Biochemist: What surface does this antibody Fv cover on its target, an archaeal ArnR1-like winged helix-turn-helix domain-containing protein?

The target sequence is MAAGYRTHVSIIADILSTAKQYSYEGYDSGATVTHLIRKANVPYQRLSSIVSTLTQSGLLYENSAKYKISEKGIEFLKAYSEFKEFAESFGLKI

The starting Fv is VH: QVQLVQSGAEVKKPGSSVKVSCKASGGFFYFWSIHWVRQAPGQGLEWMGEIVIFLDKADYNQRFKGRVTITADESTSTAYMELSSLRSEDTAVYYCARSLLYLDMGALDIWGQGTLVTVSS VL: DIVMTQTPLSLSVTPGQPASISCRSSQSLVDEDGKTLLHWYLQKPGQSPQLLIYEVSNIYSGVPDRFSGSGSGTDFTLKISRVEAEDVGVYYCMQSVQDPFTFGQGTKLEIK

Structural biologist: It covers a largely helical, hydrophobic patch around Ile12, Leu59, Phe76 and Phe83, and reaches two charged residues, Arg6 and Arg46. I label antibody residues HC or LC, for heavy or light chain, numbered sequentially along each. Unlabelled residues are the target's. All structures and outcomes here are computed predictions, with no binding measured.

Biochemist: Does combining HC Phe54 to Leu, LC Val97 to Tyr and LC Phe101 to Tyr strengthen binding?

Structural biologist: No, predicted binding gets far weaker. In the starting baseline, HC Phe54 rests against Ile12, Leu59 and Phe76, LC Phe101 meets Arg6, and LC Val97 has no stable contact. The variant cannot be placed reliably. Leucine may underfill the hydrophobic patch, but either tyrosine could also be responsible.

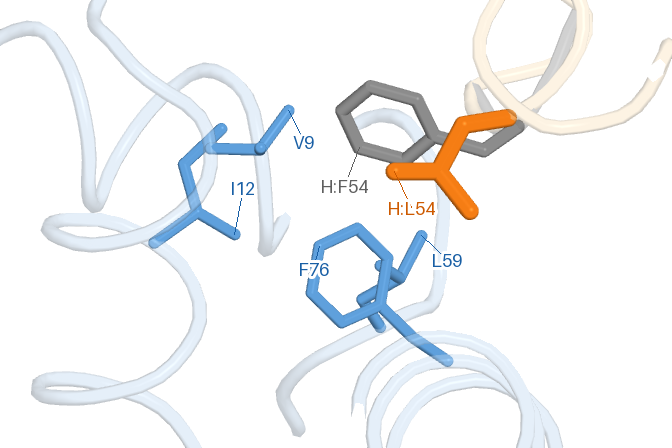
HC Phe54 to Leu, overlaid on the baseline pose near Ile12, Leu59 and Phe76, with the old side chain gray, the new orange and target residues blue. The close-ups each come from a single predicted structure, whose polar contacts are dashed; only those that persist from model to model count as bonds in the text.

Biochemist: Would you expect HC Phe28 to His, HC Leu101 to Val and HC Tyr102 to Trp to help engagement?

Structural biologist: No, they should hinder it greatly. HC Phe28 normally lies against Phe83 and Phe86, HC Leu101 grazes the target, and HC Tyr102 contacts Val9 and Phe83, with a backbone hydrogen bond to His8. No dependable pose emerges, so the cause is unresolved.

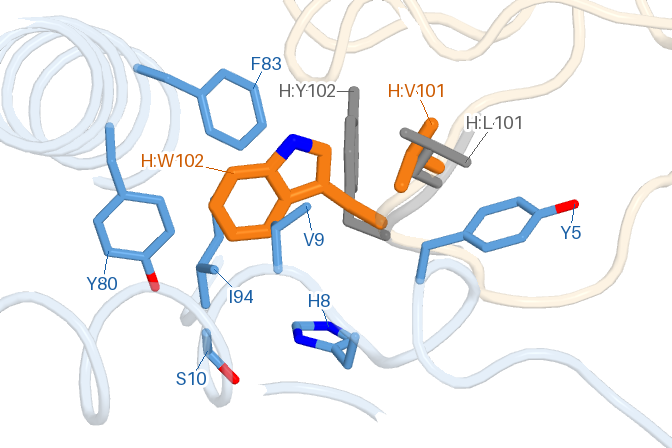
HC Tyr102 to Trp and HC Leu101 to Val, overlaid on the baseline pose near His8, Val9 and Phe83.

Biochemist: Would HC Phe28 to Trp, HC Gly106 to His and LC Ser96 to Val disrupt binding?

Structural biologist: No, they enhance predicted binding, and this becomes the baseline. HC Trp28 keeps Phe83 and Phe86 and adds Glu82, while HC Leu55 gains Leu59. The other two positions lack stable contacts before and after. The larger ring plausibly helps by covering more helix, though no variant isolates it.

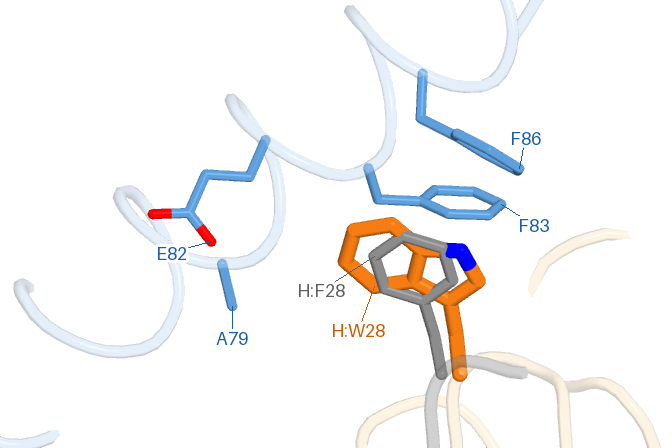
HC Phe28 to Trp beside Glu82, Phe83 and Phe86.

Biochemist: Do HC Leu55 to Gln, HC Tyr102 to Met and HC Met105 to Gln strengthen binding?

Structural biologist: No, modelled binding gets much weaker. In the baseline, HC Leu55 sits against Ser57 and Leu59, HC Tyr102 meets Phe83, and HC Met105 brushes Tyr5. The new contacts are uncertain, but polar glutamine may suit Leu59 poorly.

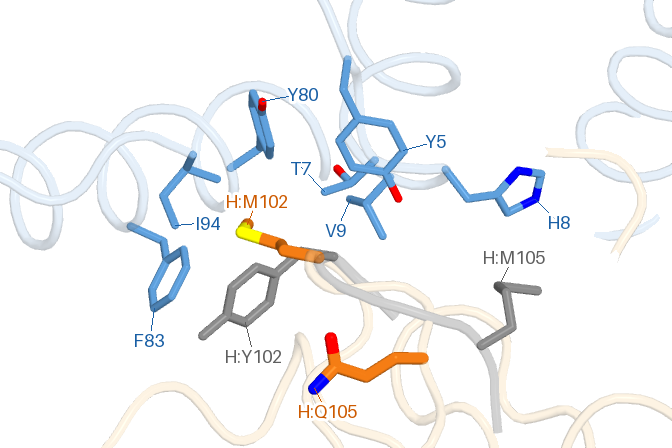
HC Tyr102 to Met and HC Met105 to Gln, with Tyr5, Val9 and Phe83.

Biochemist: Would you expect HC Tyr102 to Leu alone to help?

Structural biologist: Yes, it should help, and it joins the baseline. Tyrosine contacts Phe83, whereas leucine reaches Tyr80 too, although HC Phe31 loses Phe83. A smaller, wholly nonpolar side chain seems to fit better against these rings.

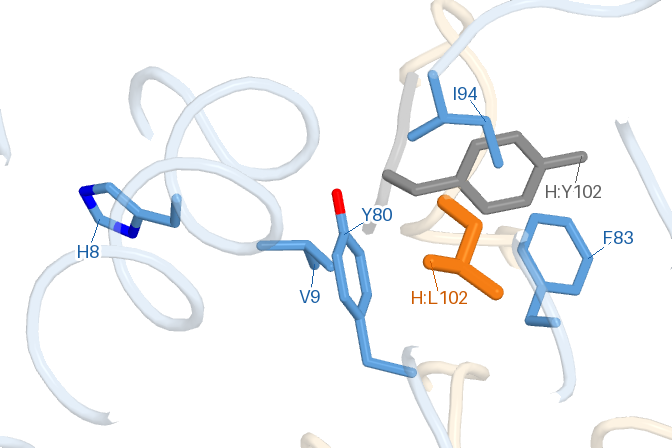
HC Tyr102 to Leu beside Tyr80 and Phe83.

Biochemist: Would LC Asp33 to Tyr disrupt binding?

Structural biologist: Yes, binding is predicted to suffer. Aspartate forms a salt bridge with Arg46. Tyrosine lies against Tyr5 and Arg46 and hydrogen-bonds to the latter, which apparently does not repay the lost charge pairing in this baseline.

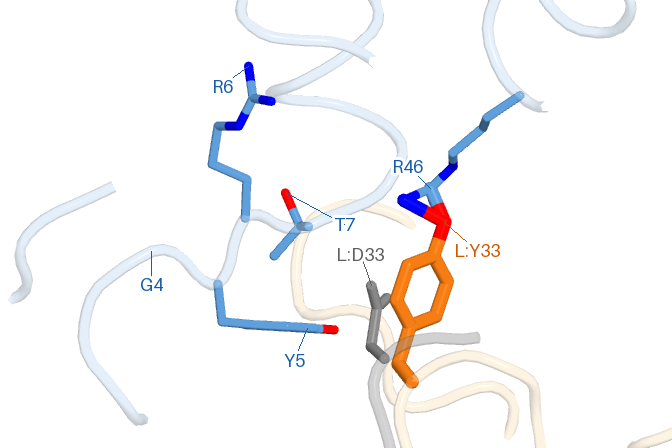
LC Asp33 to Tyr beside Tyr5 and Arg46.

Biochemist: Does HC Leu103 to Trp strengthen binding?

Structural biologist: No, computed binding gets weaker. Leucine just grazes Phe83, and tryptophan finds no lasting partner. The extra bulk adds no packing, though so small a contact change hardly explains the decline.

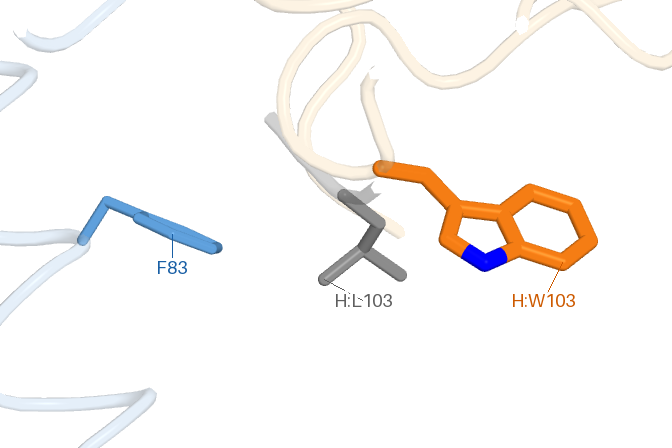
HC Leu103 to Trp, with Phe83.

Biochemist: Would you expect HC Phe31 to Leu, HC Phe54 to Leu and HC Leu55 to Glu to help?

Structural biologist: No, they should hinder engagement severely. HC Phe31 ordinarily covers Phe76, Ala79 and Tyr80, HC Phe54 covers Ile12, Leu59 and Phe76, and HC Leu55 meets Thr53 and Ser57. The variant has no trustworthy pose. Removing two rings and adding a charge probably spoils the hydrophobic match.

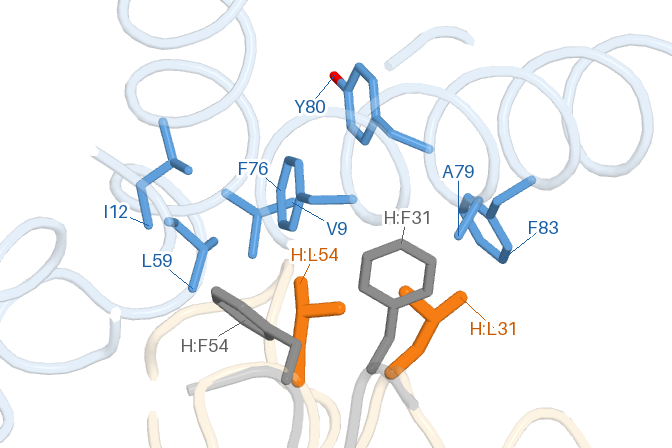
HC Phe31 to Leu and HC Phe54 to Leu, overlaid on the baseline pose near Ile12, Phe76 and Tyr80.

Biochemist: Would HC Phe31 to Ile, HC Leu55 to Phe and LC Phe101 to Tyr disrupt binding?

Structural biologist: Yes, predicted binding is badly disrupted. HC Phe31 and HC Leu55 start with those same contacts, while LC Phe101 has no stable one in this baseline. The variant's placement is uncertain. Both HC replacements remain hydrophobic, so shape may matter too.

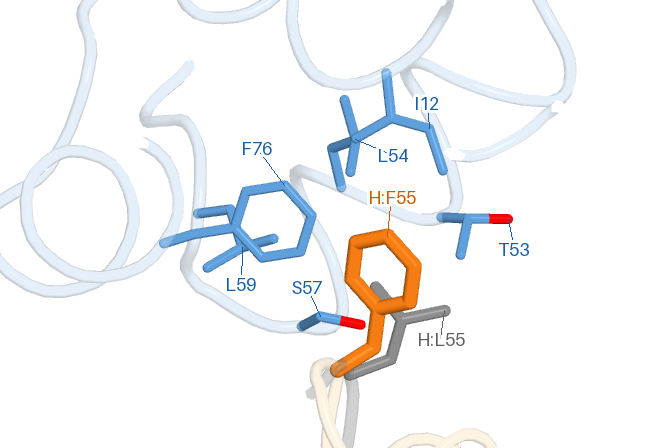
HC Leu55 to Phe, with Thr53, Ser57 and Leu59.

Biochemist: Do HC Ser99 to Ile, HC Leu102 to Pro and LC Asp99 to Leu strengthen binding?

Structural biologist: Yes, they strengthen predicted binding, and all three enter the baseline. LC Leu99 lies against Arg6, where the aspartate has no lasting contact in the preceding baseline. HC Pro102 keeps Phe83 but drops Tyr80, and HC position 99 has no stable contact either way. HC Phe31 and HC Leu100 gain Phe83, and HC Glu50 gains a salt bridge with Arg6. Proline may stiffen the loop usefully, but I cannot separate the contributions.

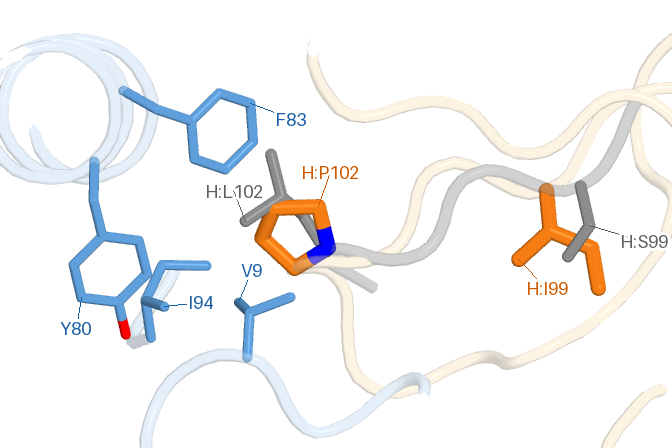
HC Leu102 to Pro and HC Ser99 to Ile, with Tyr80 and Phe83.

Biochemist: Would you expect HC Tyr30 to Asp, HC Leu101 to Ile and LC Val96 to Leu to help?

Structural biologist: No, they should hinder engagement. HC Tyr30 contacts Phe76 and Ala79 and hydrogen-bonds to the Phe76 backbone. Aspartate loses all that, and HC Phe54 and HC Leu55 lose Leu59. HC Ile101 turns a glancing contact into packing against Arg6 and Val9, and its loop gains other contacts, while LC position 96 stays marginal. The losses seem to outweigh the gains.

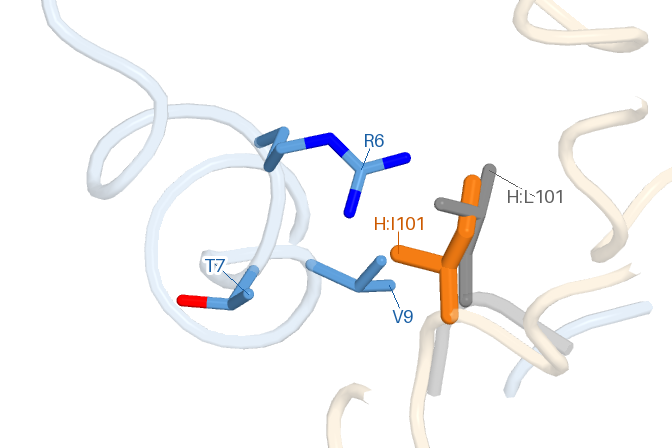
HC Leu101 to Ile beside Arg6, Thr7 and Val9.

Biochemist: Would HC His106 to Ser disrupt binding?

Structural biologist: No, modelled binding looks undisturbed, and the baseline stays. Histidine rests on Thr7, whereas serine only brushes Arg6. The HC Glu50 salt bridge and the contact of HC Leu55 with Leu59 also disappear, suggesting that these are dispensable here.

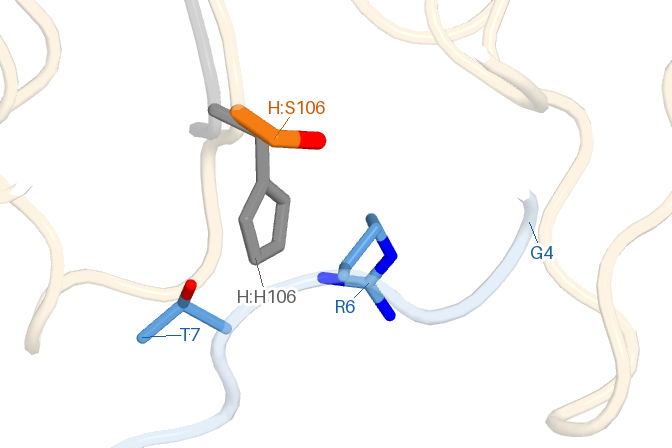
HC His106 to Ser near Arg6 and Thr7.

Biochemist: Does LC Leu37 to Val strengthen binding?

Structural biologist: No, predicted binding stays about the same, so leucine remains. It has no stable contact, and valine scarcely reaches Arg6. That arginine trades its salt bridge with HC Glu50 for one with LC Asp31, perhaps an even exchange.

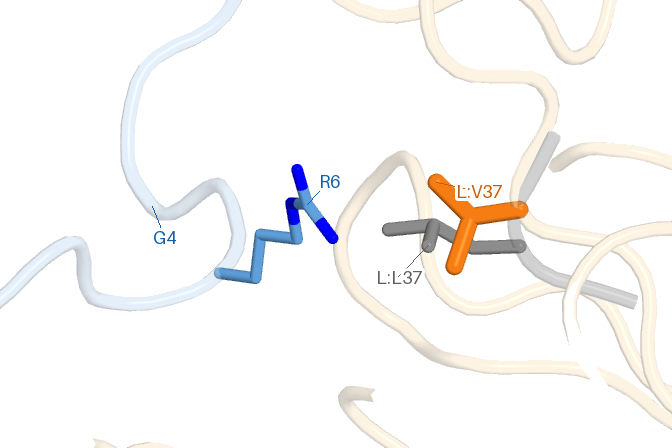
LC Leu37 to Val, with Gly4 and Arg6.

Biochemist: Would you expect HC His106 to Ser, LC Glu32 to Asp and LC Asp33 to Tyr to help?

Structural biologist: No, predicted engagement seems unaffected, and the baseline holds. HC Ser106 loses Thr7, and HC Glu50 loses Arg6. LC Tyr33 gives up the Arg46 salt bridge but lies against His8, Ile11 and Arg46, while LC Asp32 preserves glutamate's bridge to Arg46. That neighbouring charge may explain why tyrosine is tolerated this time.

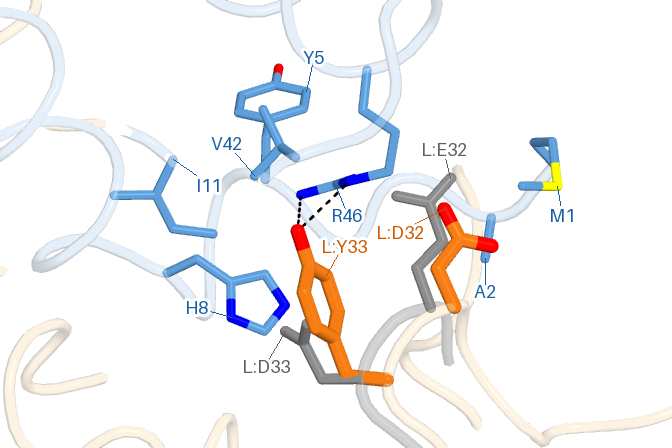
LC Asp33 to Tyr and LC Glu32 to Asp near His8, Ile11 and Arg46.

Biochemist: Would HC Leu100 to Asn, HC Pro102 to Phe and LC Asp33 to Gly disrupt binding?

Structural biologist: Yes, computed binding falls sharply. HC Phe102 adds Val9, Tyr80 and Ile94 to proline's Phe83 contact. However, HC Asn100 loses Phe83, LC Gly33 loses His8 and the Arg46 salt bridge, and HC Phe54 and HC Leu55 shed contacts. The large ring may gain its packing at the expense of the wider fit, though the other mutations could be responsible.

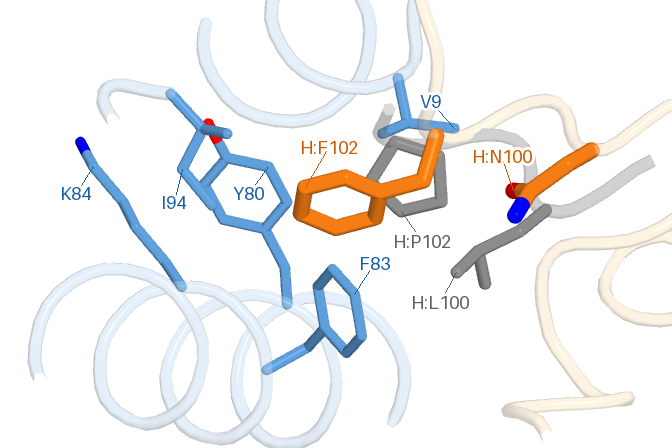
HC Pro102 to Phe and HC Leu100 to Asn, with Val9, Tyr80, Phe83 and Ile94.

Biochemist: Does LC Leu37 to Ile strengthen binding?

Structural biologist: No, expected binding is about the same, leaving the baseline unchanged. Neither isomer contacts the target consistently, which probably explains the indifference.

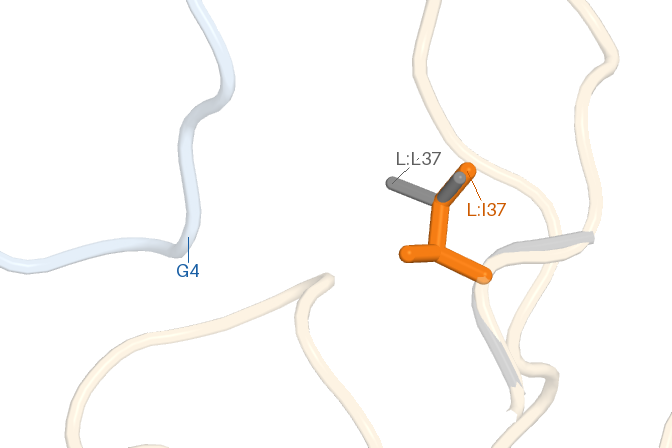
LC Leu37 to Ile, with Gly4.

Biochemist: Would you expect HC Leu55 to Glu, HC Leu103 to Glu and LC Val97 to Thr to help?

Structural biologist: No, they should hinder engagement greatly. In the baseline, HC Leu55 covers Thr53, Ser57 and Leu59, HC Leu103 meets Phe83, and LC Val97 skims Ala2 and Ala3. The variant settles into no reliable pose, plausibly because burying carboxylates against nonpolar groups is costly.

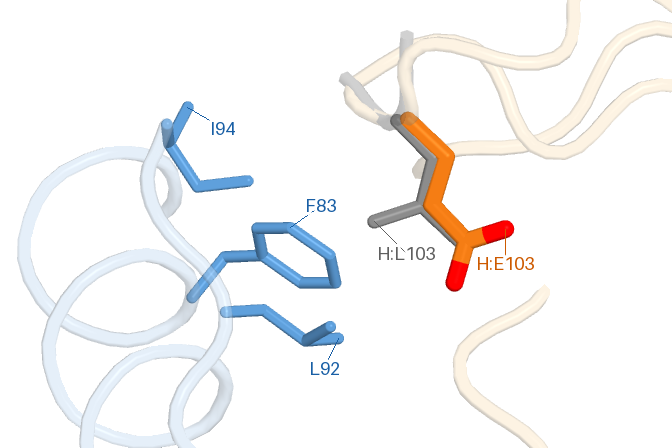
HC Leu103 to Glu, overlaid on the baseline pose near Phe83, Leu92 and Ile94.

Biochemist: Which design comes out best overall?

Structural biologist: The one carrying HC Trp28, HC Ile99, HC Pro102, HC His106, LC Val96 and LC Leu99. It is predicted to bind far better than the start, with a confidently modelled interface.

Its sequence is VH: QVQLVQSGAEVKKPGSSVKVSCKASGGWFYFWSIHWVRQAPGQGLEWMGEIVIFLDKADYNQRFKGRVTITADESTSTAYMELSSLRSEDTAVYYCARILLPLDMHALDIWGQGTLVTVSS VL: DIVMTQTPLSLSVTPGQPASISCRSSQSLVDEDGKTLLHWYLQKPGQSPQLLIYEVSNIYSGVPDRFSGSGSGTDFTLKISRVEAEDVGVYYCMQVVQLPFTFGQGTKLEIK

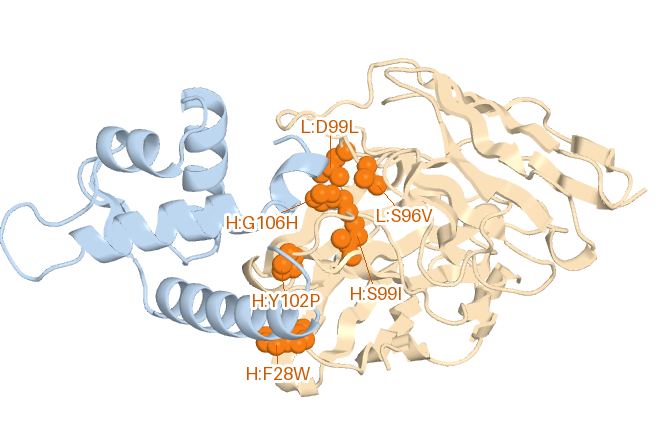
The whole final complex, with the target pale blue, the binder pale orange and side chains that differ from the start as orange spheres.

Biochemist: So what does this target want from a binder?

Structural biologist: The predictions favor aromatic rings at HC positions 28, 30 and 31 along the helix from Phe76 to Phe86, with HC Phe54 and HC Leu55 around Leu59. Around Phe83, they favor leucines at HC positions 100 and 103 and a compact nonpolar residue, proline or leucine, at HC position 102. Acidic side chains suit the arginines: LC Glu32 and LC Asp33 pair with Arg46, and HC Asp59 and the less constant HC Glu50 pair with Arg6, which also rests against LC Leu99.

They disfavor tryptophan at HC position 103 and leaving Arg46 without an acidic partner. Variants that remove the aromatic rings or make the HC contact leucines polar also fare poorly, although that evidence comes from combined mutations. Extra contacts seem to pay only when the existing hydrophobic fit survives.